# A nanobody against a Nudix hydrolase, change by change

The target was a Nudix hydrolase domain-containing protein from Bacillaceae: MDVKRFLKGLGDRKPAIMGSEHFSKFAVFLPLLKMNNEYHLLFEVRSMQLRHQPGEICFPGGRMEPDDRTAKETAMRETSEELGIPITSLSEVYPLDYVIPGFGKRIIYPYVGLIEQGTEIRPNPQEVETVFTVPLSYLQSVEPECYKINFKIAPEKNFPLHLIPGGKNYNWQIKQMDEYFYYYKDYVIWGLTASILKHFLDLTAKSAKEQDRFTE

The starting binder was a nanobody of 121 residues: QVQLVETGGGLVQPGGSLRLSCTASGFIFSDYFMHWVRQAPGKGLEWLSSIPPDGSFTSYADSVKGRFTISRDNAKNTLYLQMNSLQPDDTAVYFCARIRFGVGPLVPLYWGQGTQVTVSS

Folding the sequences together gives this model.
């Protein structure tokens, strides 16, 4: 092998997350709609008849299909299907930061965008129990409850602990993960949905501070 | 204080009908999903039906679909359950409830004292 030729070839390479070629790929959409002169964020309640996670709260979205050219297409297609709205009613669709949940073999591509005023939302009753909206101003004004999930590292039975400095007392790096809970009326938004929501709200808070510096 | 008061239970023969009512107070009734659940003797809570604030898109458990009808009158702060074709295994205490969404399919946040329905010949 010519080492210098290999090294120069790396210059043309675009880096990626190691192992991500095998991740299951999903996209979600954070729908904003204007109601009573303010923006609301729309959420789905999963059908009570579903086998998995009945009644849990989520954003529209789903798995990327082979015919989807981009994660944006997945987000918009799934939103159209689940909410029973035309794709053309979605506008100003922009990516948020990618999510790799837990120790995952999956990646989630969130998008945010607008649902056109006056659009009639007709959720698919087989997948969606109902939808609800929460004023963006309310979400920006509350602090979610935050709990810690402590990870207990349990090596497999034959893991060679005797080869590791400290043995069974080795100080594993990953110890905690935050879990957020948002409450609105009788709805509890938690888990992955709350994580994505929190990050989006943090982005809006950063934007508001920058705008205040230049307009005040 | 959230209060839910169920009425309309009683003894009925198999194949008969009953209409349950639930009067709500202590919250803005028209803002909330309302639900009916029941508890048969020696069994856990069973979710039966849900109705959104505007009365659209009602949902039913398979065990009562086609026989029970949920409805609401937001002007009277009242929830209804019309029960037709009652059978002995419909015998239970029936509760009007507000249920917490997002943390599982059946997590009653508030419910009333319940009303007994007995189906027996």

Residues are numbered sequentially along each chain, not by an antibody scheme. All structures and binding outcomes here were predicted computationally rather than measured.

The site combined strands and loops from several stretches of the target, including K185 to W190, V45 to I57, and the region around E129 and T130. The nanobody's third binding loop, CDR3, lay against target D186, Y187 and V188 and reached across to G55. CDR1 touched target K185, D186 and T130, while S59 in CDR2 formed a hydrogen bond with target E129. Each trial changed the best design so far, called the template.

## Around the rim of the interface

Trial 1 made the change L109R in CDR3, where the leucine only grazed target D186. Bearing this substitution, the nanobody was predicted to bind more strongly, and it became the template. The arginine formed a salt bridge with D186 and a hydrogen bond to the backbone of target K185. A long, positive side chain probably suited this acidic spot better than a hydrocarbon did.

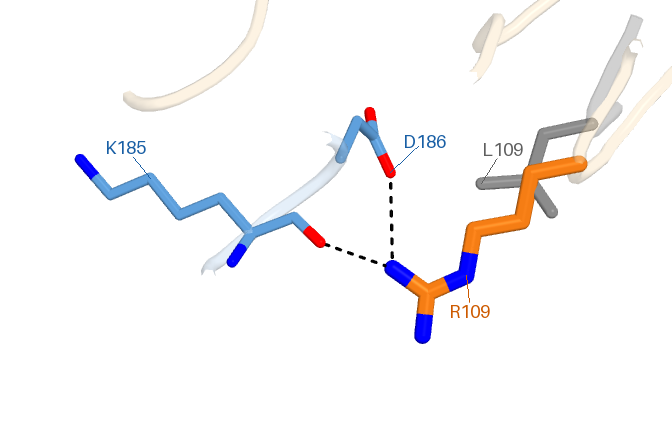
L109R beside target K185 and D186, with the old side chain in gray, the new one in orange and target residues in blue. In every panel, a dashed line is a polar contact in that particular model; some don't hold up in repeat predictions, and the text doesn't count them.

Trial 2 tested F57I in CDR2, where the phenylalanine had no consistent contact with the target. Once it was introduced, the modelled binder was about as tight as before, and the template stayed. The isoleucine found no lasting partner either, which likely explains the lack of effect.

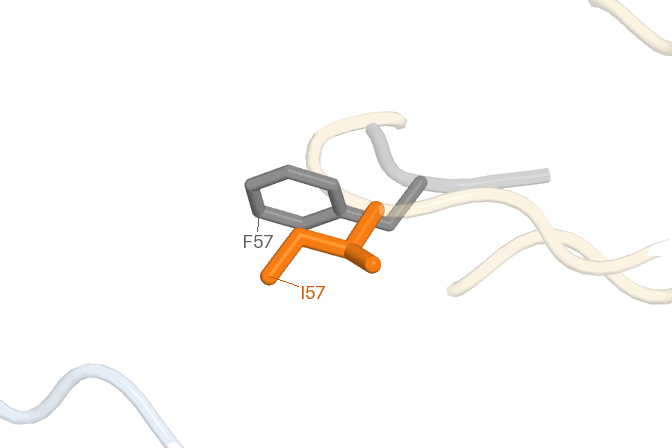
F57I in CDR2, with no target residue near enough to draw.

## CDR1 and the K185–D186 loop

Trial 3 introduced D31Y at a CDR1 aspartate that brushed target K185. Compared with the template, it was predicted to reduce affinity sharply and was dropped. The variant could not be placed reliably on the target, so its contacts are unknown. Losing a negative charge near the lysine may have mattered, as may the bulk of the ring.

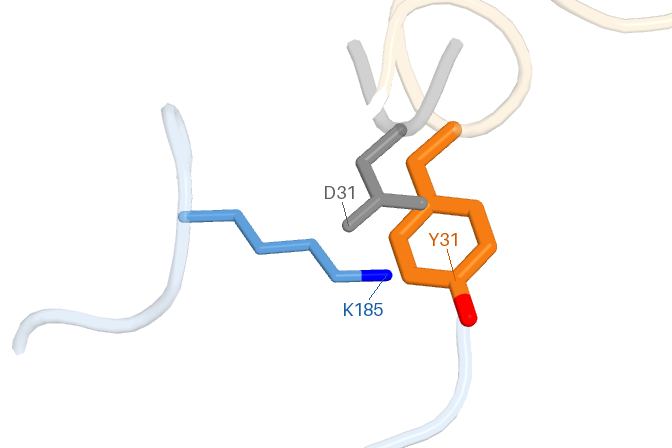
D31Y next to target K185.

Trial 4 combined Y32D+F33N in CDR1. Y32 had rested against target K185 and D186, and F33 against target T130. Introducing the pair greatly lowered predicted affinity, and neither change was kept. No dependable structure of the complex emerged. Two aromatic contacts had been removed at once, so this trial could not divide the blame.

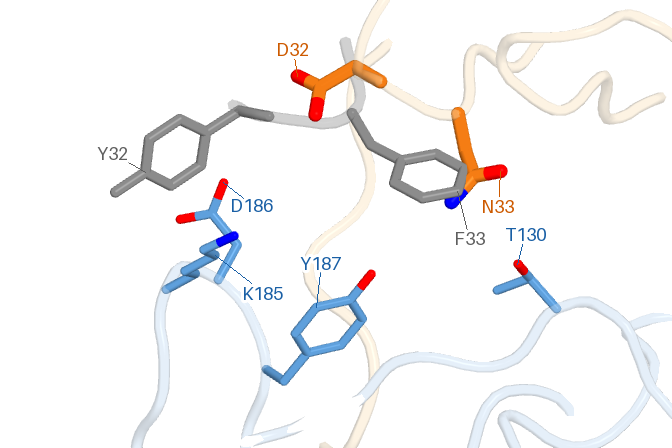
Y32D+F33N with target T130, K185, D186 and Y187.

Trial 5 made Y32N alone, replacing the ring that lay on target K185 and D186. With this modification, computed affinity fell steeply, and the template was retained. Again the binding arrangement was uncertain. A short polar side chain probably cannot replace the tyrosine's broad packing surface, which would also fit the previous result with aspartate.

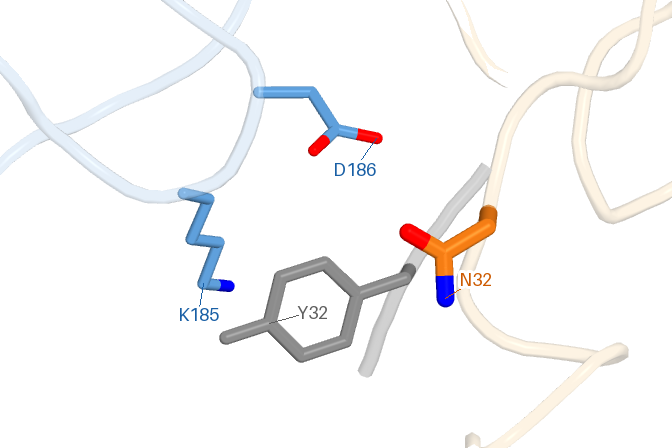
Y32N beside target K185 and D186.

## CDR3 along the target's strands

Trial 6 paired R98N+I99W in CDR3. R98 had pressed against target D186 and formed a salt bridge with it, while I99 touched the same residue lightly. Bearing both substitutions, the nanobody was expected to bind far less strongly and was set aside. Modelling gave no trustworthy complex. The lost charge, the large tryptophan or both could have been responsible.

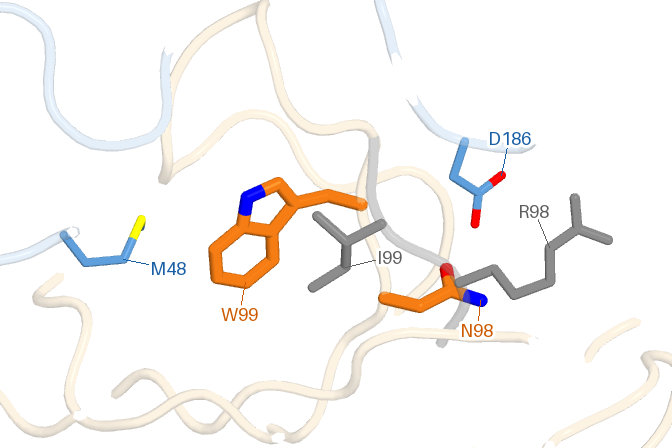
R98N+I99W with target M48 and D186.

Trial 7 tested I99L+G102P, also in CDR3. I99 made only its light contact with target D186, but the backbone of G102 was hydrogen-bonded to target W190 and to the backbone of target G55. Once these changes were introduced, the nanobody became a much weaker predicted binder, with no clear placement, and they were discarded. Proline lacks a backbone NH and restricts loop shape, making it a plausible culprit, although the leucine's part was not isolated.

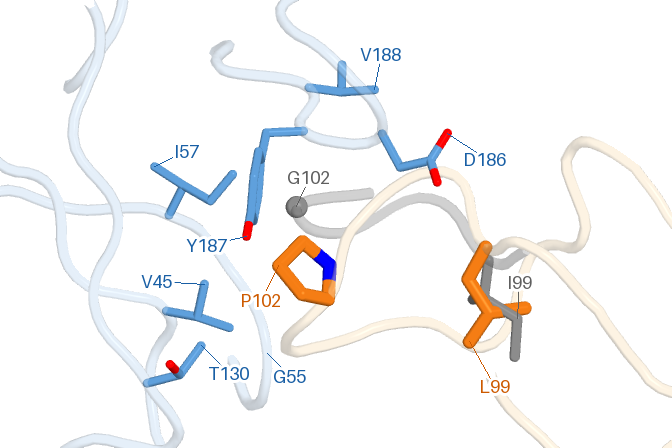
I99L+G102P laid onto the earlier design's pose, near target residues including G55, D186 and V188.

Trial 8 combined F101L+R109L in CDR3. F101 had packed against target V45 and Y187, with backbone-to-backbone hydrogen bonds to D186 and V188, and R109 had made its polar contacts with target K185 and D186. Compared with the template, the pair was predicted to roughly preserve affinity and was not adopted.

L101 kept the backbone bonds and the Y187 contact, L109 lay against D186 without a salt bridge, and the binder's framework residue W47 gained contact with target M48. Since R109L undid an earlier gain, F101L may have been making up the difference.

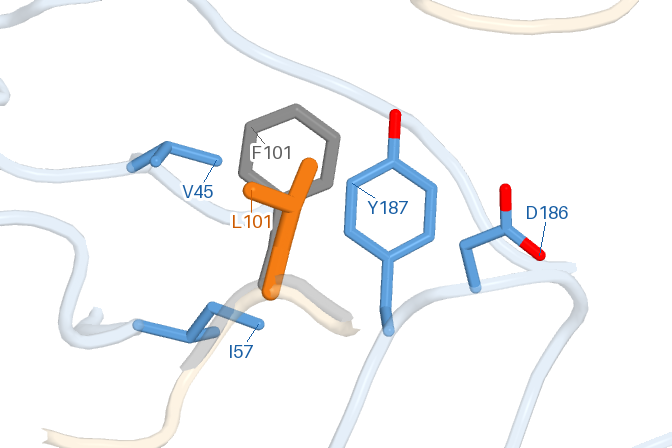
The F101L part of the pair, with target V45, I57, D186 and Y187.

Trial 9 made F101L alone, replacing the ring that touched target V45 and Y187 while leaving R109 in place. Introducing it raised predicted affinity, and the variant became the template. The leucine no longer packed against V45 but retained Y187 and the backbone bonds to target D186 and V188. No new contact explains the gain, though a smaller side chain may have let the paired backbones settle more comfortably. The result suggests that opposing effects had cancelled in trial 8.

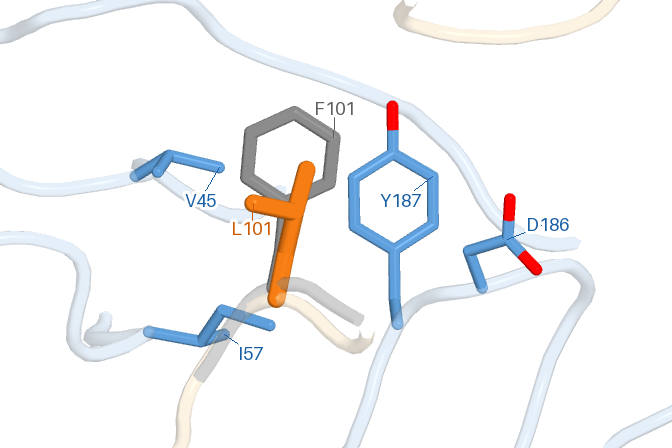
F101L among target V45, I57, D186 and Y187.

Trial 10 introduced P52Q+G102R. P52 in CDR2 had skimmed target T130, and G102 had made its backbone bonds to target G55 and W190. With these modifications, expected affinity fell a long way, and both were dropped. No reliable complex was found. Arginine may not fit where glycine came so close to the target, but P52Q could also have contributed.

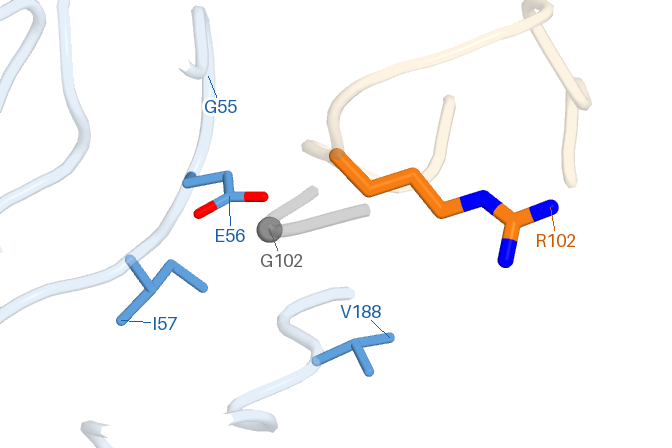
The G102R part of the pair, with target G55, E56, I57 and V188.

Trial 11 tested R98N by itself, removing the CDR3 arginine's salt bridge to target D186. Bearing this substitution, the nanobody was predicted to bind far less strongly, so R98 stayed. The variant had no well-defined position on the target. Asparagine is neutral and probably too short to take over the arginine's role, and here the loss occurred without the tryptophan of trial 6.

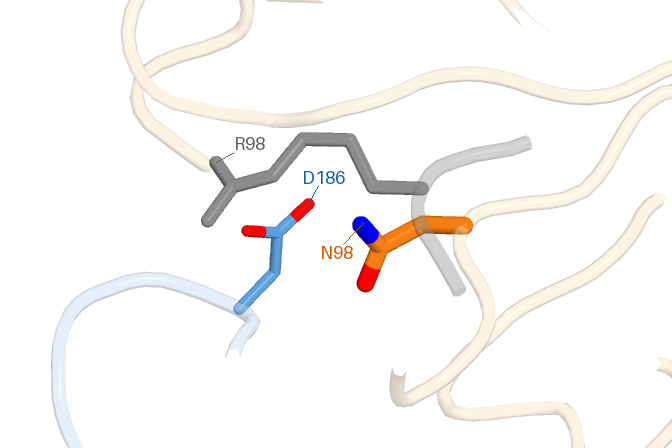
R98N opposite target D186.

Trial 12 made R100N at a CDR3 arginine that lay against target V188. Once it was introduced, the nanobody became a weaker binder in the prediction, and the change was not kept. The asparagine still packed against V188, so the contacts do not explain the loss. Longer-range attraction between the arginine and target D186 is one possibility.

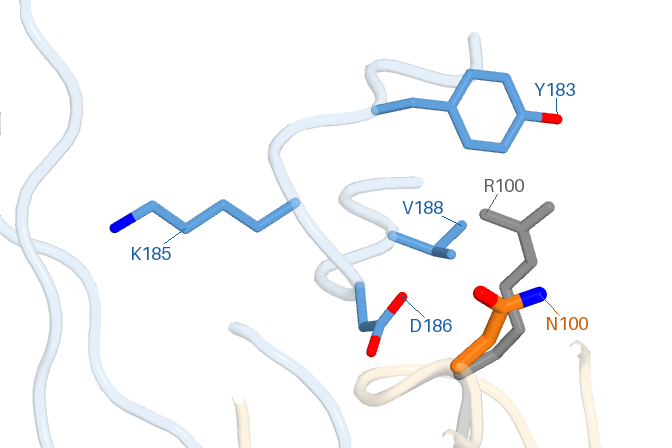
R100N with target Y183, K185, D186 and V188.

## The surface around E129 and T130

Trial 13 combined F33N+P52N, in CDR1 and CDR2. F33 had rested on target T130, which P52 only brushed. Compared with the template, the pair was predicted to enhance affinity, and both changes were carried forward.

N33 formed a hydrogen bond with target Y187, N52 remained in light contact with T130, and the binder's F57 now packed against T130. The new bond and the closer fit of CDR2 may both have helped, but neither change can be credited alone. Finding F33N in an improved design also points to Y32D as the likelier problem in trial 4.

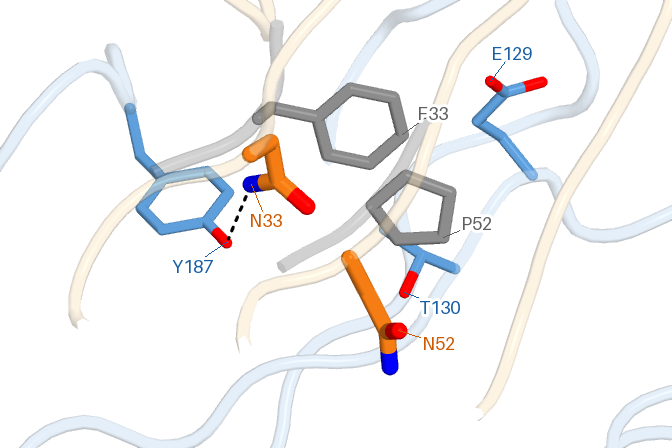
F33N+P52N near target E129, T130 and Y187.

Trial 14 repeated F57I in CDR2, where the phenylalanine now lay against target E129 and T130. Introducing it raised computed affinity, giving a new template. The isoleucine packed against target P123 and T130, although a backbone hydrogen bond between binder D31 and target K185 was lost. The branched side chain may have fitted this surface better than a flat ring. The same change had been neutral in trial 2, probably because position 57 was not then engaged with the target.

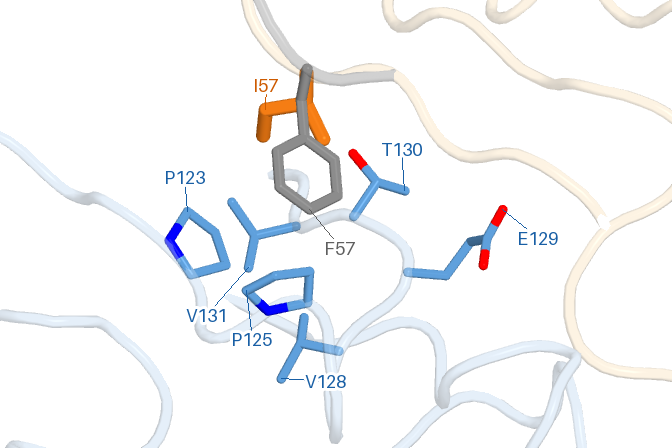
F57I near target residues including P123, E129 and T130.

Trial 15 paired S50K+P105I. S50 in CDR2 had made slight contact with target E129, as had P105 in CDR3 with target M48 and P54. With this modification, predicted affinity fell sharply, and the template stood.

K50 did form a salt bridge with E129, but I105 had no stable contact, and binder I57 lost its packing against target P123 and T130. The lysine may have displaced CDR2, or removing the proline may have loosened CDR3. Either way, a new salt bridge did not guarantee a better interface.

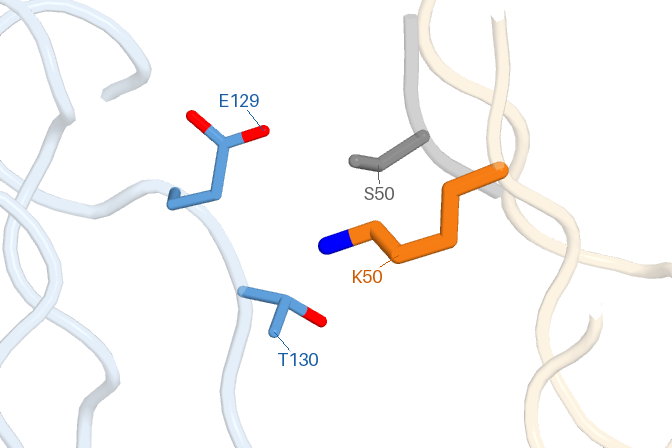
The S50K part of the pair, beside target E129 and T130.

Trial 16 tested G102Y, at the CDR3 glycine whose backbone bonded to target G55 and W190. Bearing it, the nanobody was predicted to bind much less strongly, and the glycine was retained. No convincing complex was obtained. This single change suggests that the position needs glycine's small size or backbone freedom, consistent with the paired trials that put proline or arginine there.

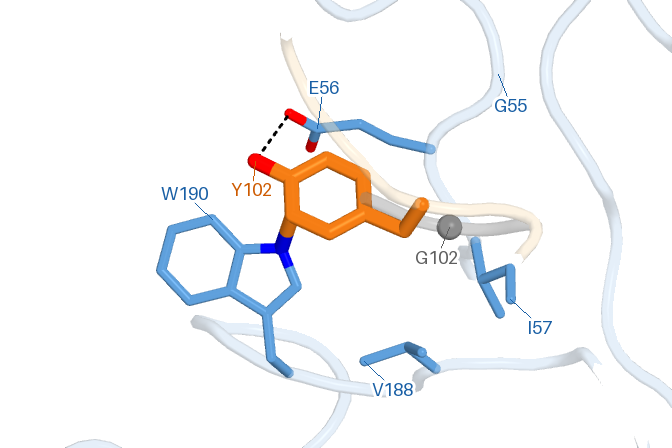
G102Y among target G55, E56, I57, V188 and W190.

## The whole interface

The best design came from trial 14 and carried F33N+P52N+F57I+F101L+R109 in place of the original L109, the product of the first trial's L109R. It was predicted to bind far more strongly than the start, and its interface was modelled with confidence.

Its sequence was: QVQLVETGGGLVQPGGSLRLSCTASGFIFSDYNMHWVRQAPGKGLEWLSSINPDGSITSYADSVKGRFTISRDNAKNTLYLQMNSLQPDDTAVYFCARIRLGVGPLVPRYWGQGTQVTVSS

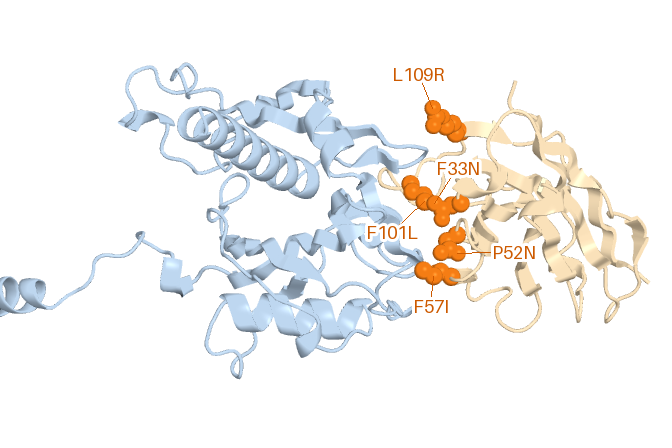
The final complex, with the target in pale blue, the binder in pale orange and side chains that differ from the start as orange spheres.

The predictions favor a binder that surrounds target D186, with arginines at 98 and 109 for salt bridges and a tyrosine at 32 lying across K185 and D186. They also favor a CDR3 that pairs its backbone with the target's strands. Leucine did better than phenylalanine at binder position 101, glycine was preferred at 102, and V103 added packing against target V188. Arginine was favored over asparagine at 100, for unclear reasons.

Elsewhere on the binder, the predictions favor asparagines at 33 and 52 as a pair, with N33 bonding to target Y187, and isoleucine at 57 once that position reaches target T130. Binder S59 bonding to target E129 and binder W47 resting on target M48 completed the interface, though neither was varied.

The predictions argue against short polar replacements for Y32 or R98, a tyrosine at 31, larger residues at 102, and the S50K+P105I combination, which gained a charge pair but lost the packing at position 57.